# Editing a nanobody against Streptomyces NarL

The target was the transcriptional regulator NarL from Streptomyces.

Target sequence: MASLLVSASEEVALLDRPPYATSQPDGMPAPLDVAEPVRRGVRVRVRVAVDREGLSFQGRARGLGDLAVQGVQIRVGTDLPTKLITVDRRVTLLPTDAADPTASALVVSDSLLSNALVPLFEAVWERAVPIGSVTHDRITDEDRELLTMLASGLKDEAMARRLDIHVHTVRRRITRLMHALNAETRFQAGVQAALRGWLTV

Starting nanobody, numbered sequentially along the chain: QVQLQESGGGLVQPGGSLRLSCAASGTSFRIENMGWYRQAPGKERELVASILSSGRSAYAESVEGRFTISRDNVKNTLYLQMNSLKPEDTAMYYCRDFDTGSWGQGTQVTVSS

Folding the sequences together gives this model.
């Protein structure tokens, strides 16, 4: 992986989704370190599409924000088909075992399979929405927690149980927050909250 | 297509200050996620400061505390305030729009006694 990123001359494209390897002493997922080519300032474009499920992992949203300030483009998608990384539209790495994040990677290049994997990233990217920037928080801690659970895909009843409030209260707060975020769907609300930095880490 | 034009470079003594500007043009383009890069002779271009639409910013260690990136949304202009300039800050400075990948043509900053 690291030598492949160093060799990048045009673009790096990454699909990121759980399960994550934990290489930190506290069990946190390993950070994404794909910003190096952009820091070098060459004509390398780095794009990351993250599955919205990954945003529920502690520290992941902040780590993505750290990549964004280094010039990495970040979008949030739904039901990403796999993890993969493609360099210069030629070489693709993907896991040998989707259930084991520490498994070795398959290297695919110059084949019919590699010709399919590049368009796969582009199709995901086109449908994904920008994660955006961190903004100063102007909502209550309860609303932030609610938005975080909504972004992770919890149902209204589950949210009500975790917050120890009535489900009607959850629904009213979600409706108000969606209006404030100018969002028509709950997925859009979760993405807009992430873009505004309202989600907890 | 976005066009970016840097200005404000020049010759300055060590310890001096300069403010770089990056004006963006295009019929409907708004600067949002932007960065300042520099390239010294014989070196690779490097990111020195960045700012996101939220206002969150980041700096290279070599310039932290001395440089300040900012954005004026009314003027659609990106700034880099450079204080306490050192000879090693001598470089061509470029702005970049992260969302389109567009670069400006650069402005020269020279710090010498």
């Amino acid at each position: 992986m690291a030598s492949l990123l160093v060799s990048a001359s045009e673009e790096v494209a990454l699909l990121d989704r759980p399960p994550y390897a934990t290489s930190q002493p506290d069990g946190m997922p390993a950070p994404l370190d794909v910003a190096e080519p952009v820091r070098r300032g060459v004509r390398v474009r780095v794009r990351v599409a993250v599955d919205r499920e990954g945003l529920s992992f502690q520290g992941r949203a902040r780590g993505l924000g750290d990549l964004a300030v280094q010039g990495v483009q970040i979008r949030v998608g739904t039901d990403l088909p796999t993890k993969l990384i493609t360099v210069d539209r030629r070489v693709t790495l993907l896991p040998t075992d989707a259930a084991d994040p520490t498994a070795s990677a398959l290297v695919v290049s110059d084949s019919l399979l590699s010709n399919a994997l590049v368009p796969l990233f582009e199709a995901v990217w086109e449908r994904a929405v920008p994660i955006g920037s961190v903004t100063h928080d102007r909502i209550t801690d309860e609303d932030r927690e609610l938005l975080t659970m909504l972004a992770s895909g919890l149902k209204d009843e589950a949210m009500a149980r975790r917050l120890d409030i009535h489900v009607h209260t959850v629904r009213r707060r979600i409706t108000r927050l969606m209006h404030a975020l100018n969002a028509e769907t709950r997925f859009q609300a979760g993405v807009q909250a992430a873009l505004r930095g309202w989600l907890t880490v | 297509q976005v066009q970016l034009q840097e200005s404000g470079g020049g010759l300055v003594q060590p310890g001096g200050s300069l403010r770089l500007s990056c004006a963006a043009s295009g019929t409907s383009f708004r600067i949002e996620n932007m960065g300042w890069y520099r390239q010294a002779p014989g070196k690779e271009r490097e990111l020195v400061a960045s700012i996101l639409s939220s206002g969150r910013s980041a700096y290279a260690e070599s310039v932290e505390g001395r440089f300040t990136i900012s954005r004026d949304n009314v003027k659609n202009t990106l700034y880099l305030q450079m204080n306490s300039l050192k000879p090693e800050d001598t470089a061509m400075y470029y702005c970049r729009d992260f969302d389109t990948g567009s670069w400006g043509q650069g402005t020269q900053v020279t710090v010498s006694s």

Every structure and every judgment about binding here came from prediction, not measurement.

Step 1. S53Y/F98T came out far behind the starting design, the first template, in the prediction. The binder's Phe98, in CDR3, had packed against Gly71 in a target loop, while Ser53 in CDR2 had no steady partner. The variant could not be placed confidently. Glycine leaves backbone exposed for a flat ring to cover, so losing the ring may have mattered, but the two edits could not be separated here.

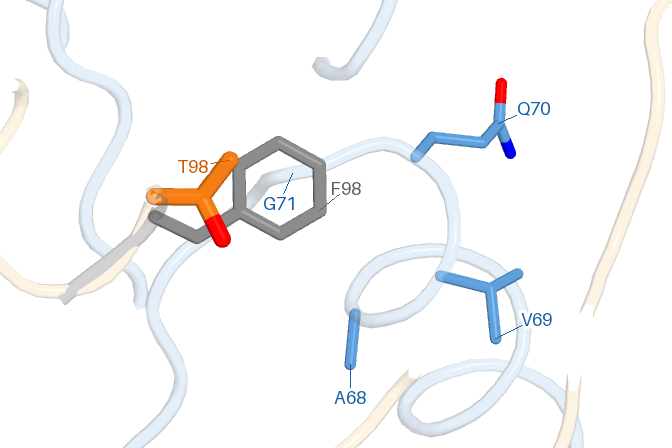
F98T laid onto the template's pose near target Ala68 to Gly71, with the old side chain gray, the new one orange and target residues blue. Throughout, dashed lines are the polar contacts of just the one model drawn; only those that persist from model to model count as bonds in the text.

Step 2. R30S/S53Y/S57T was predicted to be very harmful. None of the replaced residues, Arg30 in CDR1 or Ser53 and Ser57 in CDR2, had made a steady target contact, yet no reliable pose emerged. Lost contacts therefore did not explain the result.

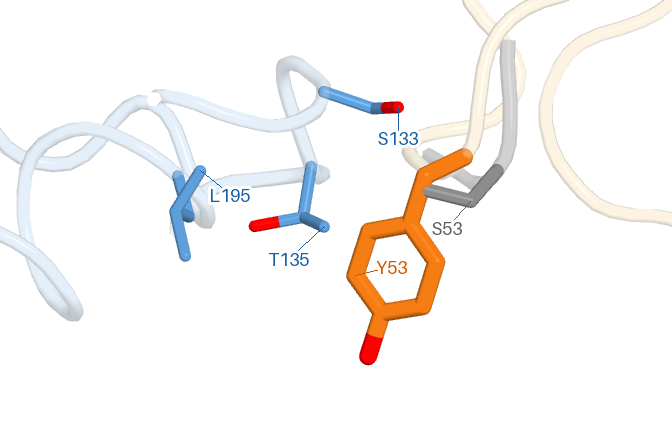
S53Y laid onto the template's pose near target Ser133, Thr135 and Leu195.

Step 3. With L52H/S53G/F98Q, the design fell far behind in the prediction. The binder's Leu52 in CDR2 had rested on Ala68 and Val69 of a target helix, and its Phe98 on the target's Gly71. Both were replaced by more polar residues, which plausibly suited these small nonpolar partners poorly. The extra flexibility of glycine at 53 could also have contributed to the uncertain pose.

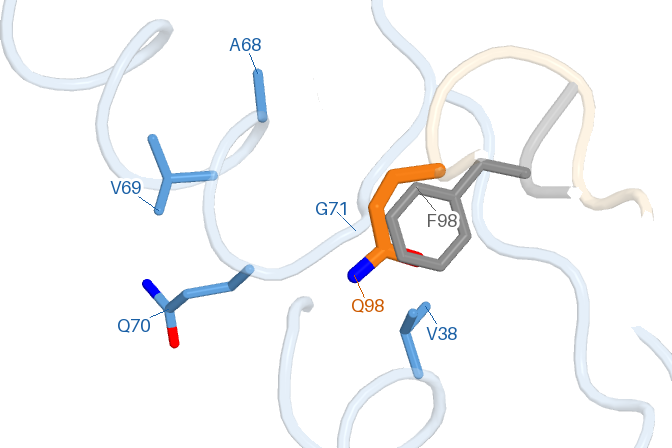
F98Q near target Val38 and Ala68 to Gly71.

Step 4. N33G/S53P/F98L was predicted to do considerable harm. Of the three binder residues, only Phe98 had a steady contact, with target Gly71, and the variant had no dependable pose. Leucine kept position 98 hydrophobic, but glycine could have loosened CDR1 and proline constrained CDR2, so this was no clean test of leucine.

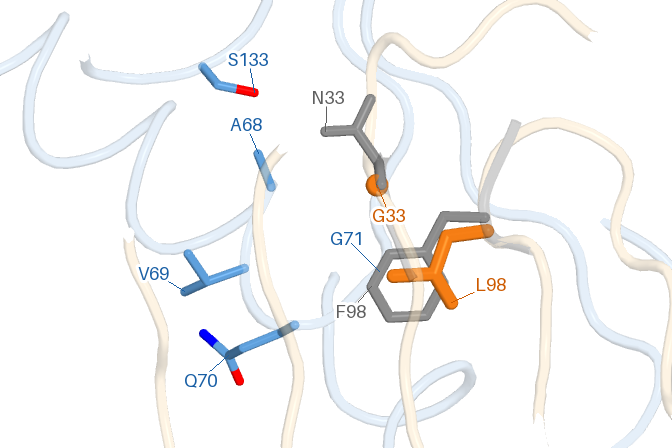
F98L and N33G laid onto the template's pose near target Ala68 to Gly71 and Ser133.

Step 5. The prediction put S53Y/S54D/A58F far behind the template. In CDR2, Ser54 had only grazed the target's Ser133, and Ala58 had packed on its Val69. The edits introduced two rings and a negative charge into one short stretch. Crowding was a possible cause, though without a trustworthy pose it remained a guess.

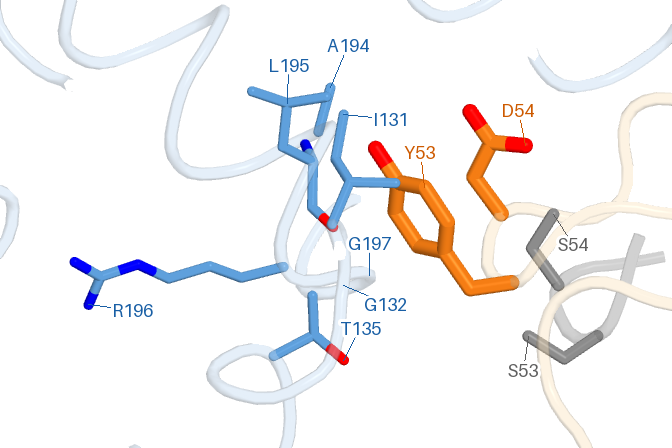
S53Y and S54D near target Ile131, Gly132, Thr135 and Ala194 to Gly197.

Step 6. F98T alone was predicted to be harmful. With the binder's ring gone from target Gly71, the model no longer settled on a pose, suggesting that phenylalanine helped hold the starting arrangement. The setback was smaller than in step 1, so Tyr53 had probably added a cost of its own there.

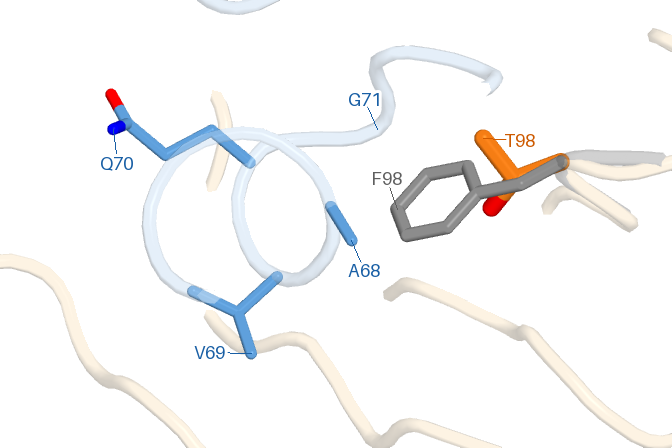
F98T laid onto the template's pose near target Ala68 to Gly71.

Step 7. I31E/G101N was predicted to be harmless, finishing about level with the template. Position 31 in CDR1 had no steady contact as either isoleucine or glutamate. In CDR3, Gly101 had also lacked one, and Asn101 merely brushed the target's Arg43 and Arg45. The pose shifted, but the edits were not kept.

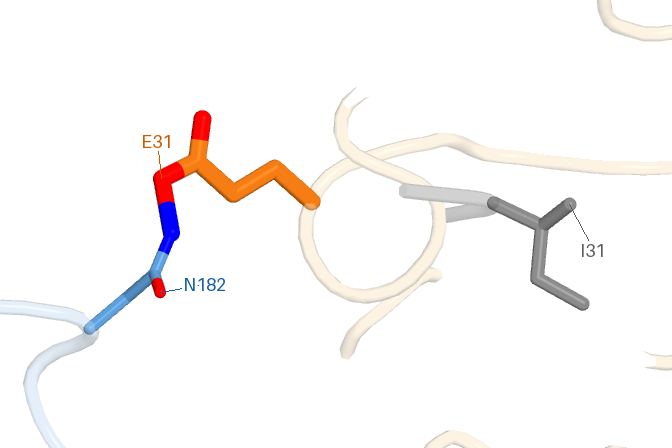
I31E near target Asn182, with the old binder laid onto the new pose.

Step 8. S28D came out ahead in the prediction and became the template. Neither serine nor aspartate at this CDR1 position touched the target steadily. The pose moved, and the binder's framework residues Tyr37 and Trp103 lost their packing on target Gly41. These contacts did not account for the gain; an indirect effect of the new charge on loop shape or orientation was possible.

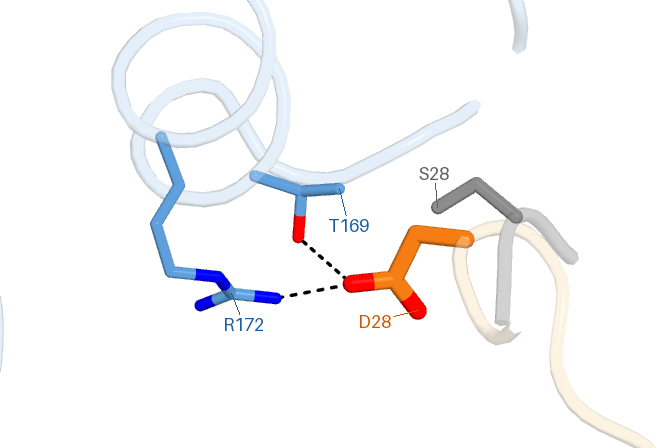
S28D near target Thr169 and Arg172, with the old binder laid onto the new pose.

Step 9. S53Y/A58L/F98T was predicted to be harmful relative to the Asp28 template. There, the binder's Ser53 had hydrogen-bonded to the backbone of target Gly132, while Ala58 packed on target Val69 and Phe98 on target Gly71. All three contact residues changed at once, and no confident placement remained. Tyrosine's hydroxyl lies much farther out than serine's, so it was unlikely to reproduce that bond.

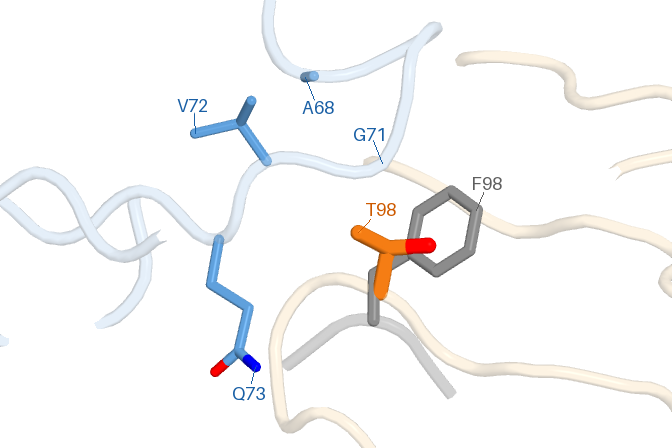
F98T near target Ala68, Gly71, Val72 and Gln73.

Step 10. S50Y/R56H/A58W landed far behind in the prediction. The three original CDR2 residues had all engaged one target helix: Ser50 hydrogen-bonded to the backbone of Val69, Arg56 formed a salt bridge with Asp66, and both Arg56 and Ala58 packed on Val69. Histidine is shorter than arginine and usually uncharged, while the two large rings may have crowded the helix. The variant had no reliable pose to show which mattered.

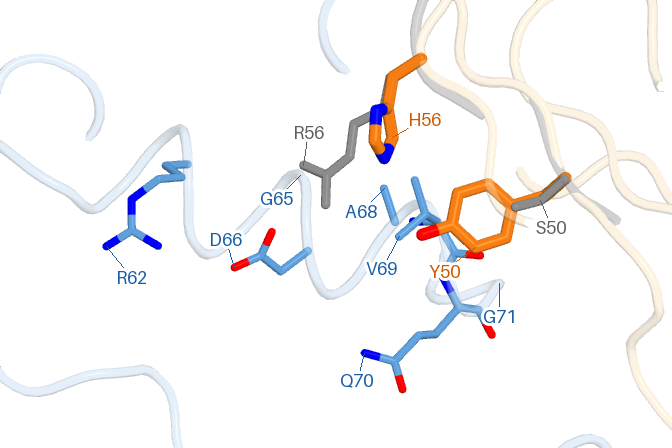
R56H and S50Y laid onto the template's pose near target Arg62, Gly65, Asp66 and Ala68 to Gly71.

Step 11. N33T/A58L/F98T was predicted to be very helpful and became the template. In CDR1, Asn33 had scarcely reached target Ile131, whereas Thr33 packed on target Ala68, a fitting partner for its methyl group. Leu58 extended alanine's contact with target Val69 to include Gln70, and Thr98 still lay against target Gly71. As the pose shifted, the binder's Phe29 gained the target's Ala180 and Trp198, and its Glu32 gained Ile131. The binder's Leu47 left target Gln70, and its Arg56 left target Val69. Step 9 had shared two of these edits, so adding Thr33, keeping Ser53, or both appeared to make the difference.

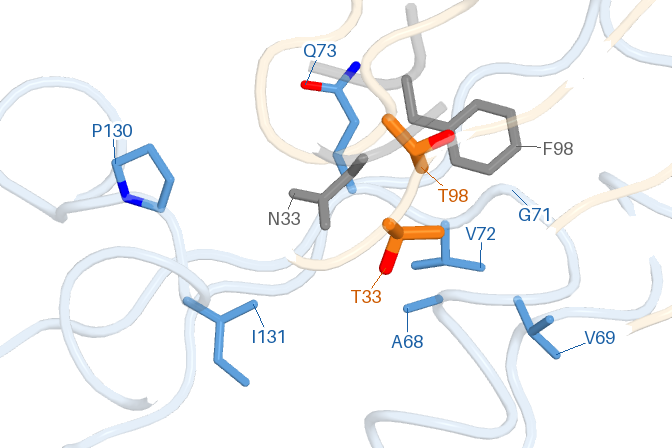
F98T and N33T near target Ala68, Val69, Gly71 to Gln73, Pro130 and Ile131.

Step 12. F29Y came out far behind this new template in the prediction. The binder's Phe29 had nestled among target Ser133, Ala180, Arg196 and Trp198, with a backbone hydrogen bond to target Arg138. Adding a single hydroxyl left the pose uncertain. The site may have lacked room or a bonding partner for that polar group.

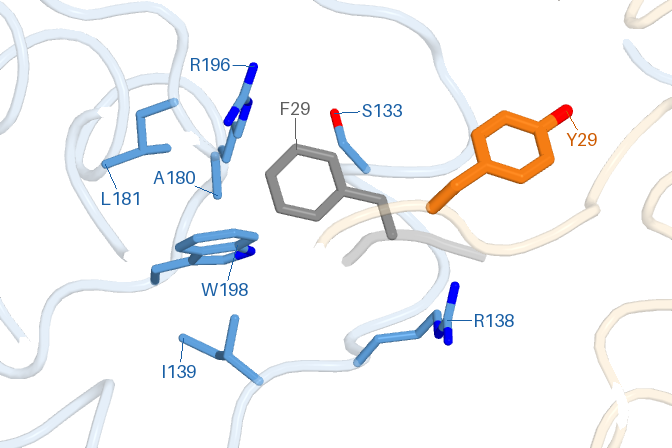
F29Y laid onto the template's pose near target Ser133, Arg138, Ala180, Arg196 and Trp198.

Step 13. T98F, a return to the starting residue, was predicted to be strongly harmful. Phenylalanine packed on target Gly71 just as threonine had, but the binder's Arg96 lost its hydrogen bond to that glycine's backbone. The larger ring may have obstructed the close approach this bond required. Together with step 6, this showed that the predicted preference at position 98 depended on the rest of the design.

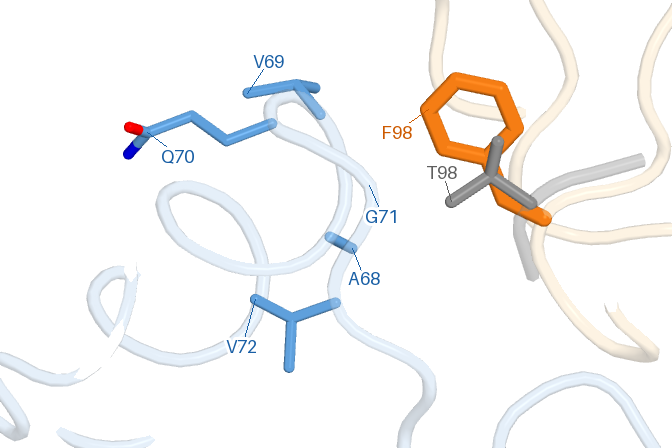
T98F near target Ala68 to Val72.

Step 14. For S50L/G101V, the prediction was one of substantial harm. The binder's Ser50 had both packed on target Val69 and hydrogen-bonded to its backbone, while Gly101 barely reached target Gln73. Leucine has no hydroxyl to make that bond, a plausible reason for the lack of a convincing pose, although valine could also have strained CDR3.

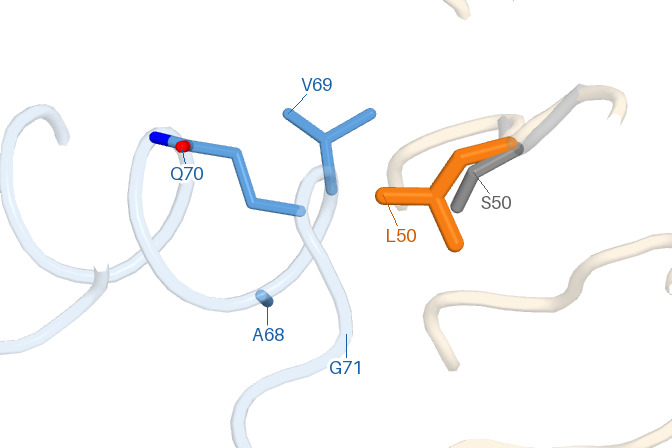
S50L laid onto the template's pose near target Ala68 to Gly71.

Step 15. S53Y/G101N came out ahead in the prediction and was carried forward as the template. Ser53 had grazed target His136, and Tyr53 had no steady contact. Asn101 lightly touched the target's Arg45 as well as Gln73. The firmer gains lay elsewhere: the binder's Arg30 packed on target Gly132, and its Asp99 made a backbone hydrogen bond to target Gln73. Meanwhile, the binder's Phe29 left target Ala180 and Trp198, and its Leu58 left target Gln70. The benefit seemed indirect and could not be assigned to either edit, but Tyr53 was evidently acceptable in this setting.

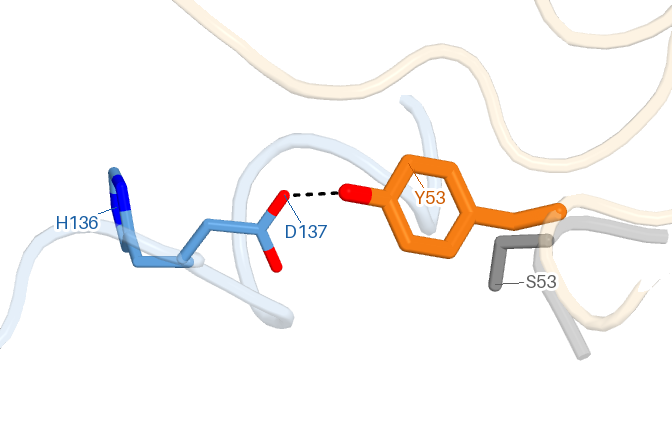
S53Y near target His136 and Asp137.

Step 16. F29L/L52G was predicted to be very harmful, and the template stood. The binder's Phe29 had packed on target Ser133 and His136, but Leu29 found no steady partner. Its Leu52 had covered target Gly65, Ala68 and Val69, whereas Gly52 only brushed target Glu142 in a shifted pose. The binder's Arg30 also lost target Gly132 and its hydrogen bond to Thr135, and its Glu32 lost target Ile131. Shrinking two hydrophobic side chains together probably removed support for both loops.

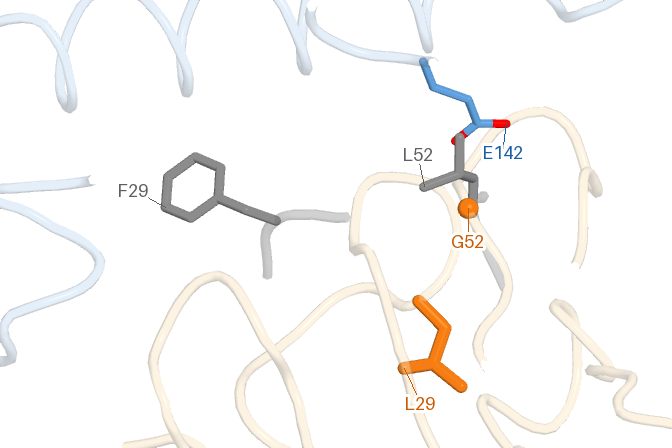
L52G and F29L near target Glu142, with the old binder laid onto the new pose.

The best design overall was the one from step 15, carrying S28D/N33T/S53Y/A58L/F98T/G101N. It came out far ahead of the start in the prediction, with a confidently modelled interface.

Final sequence: QVQLQESGGGLVQPGGSLRLSCAASGTDFRIETMGWYRQAPGKERELVASILYSGRSLYAESVEGRFTISRDNVKNTLYLQMNSLKPEDTAMYYCRDTDTNSWGQGTQVTVSS

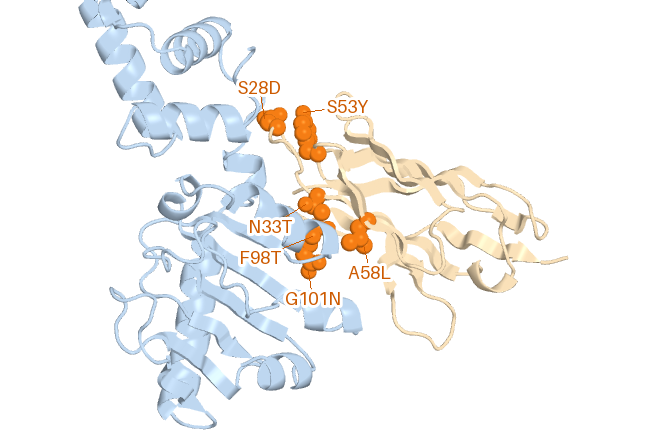
The final complex, with the target pale blue, the binder pale orange and side chains that differ from the start as orange spheres.

Against this target, the predictions favored a binder that covered the helix from Gly65 to Val69 with modest nonpolar surfaces, supplied by its Thr33, Leu52 and Leu58. Polar groups completed the fit: the binder's Ser50 bonded to the backbone of target Val69, and its Arg56 paired with target Asp66, despite lying near the like-charged target Arg62. At target Gly71, the final arrangement favored a small threonine at binder position 98, with Arg96 bonding to the glycine's backbone and Asp99 making a backbone bond to target Gln73.

Along the target's Ile131 to His136, the favored CDR1 offered a plain aromatic ring at Phe29, a long hydrogen-bond donor at Arg30 and packing from Glu32. The binder's framework residues Tyr37, Glu44 and Arg45 rested on the target's Val42 and Arg43. Asp28, Tyr53 and Asn101 arrived with predicted gains but had little or no direct contact.

The clearest edits to avoid, as predicted for the step 11 design, were tyrosine at 29 and phenylalanine at 98. Bulky residues at 50, histidine or glycine at 52, histidine at 56 and aromatic rings at 58 were also disfavored, though only ever in combination with other edits.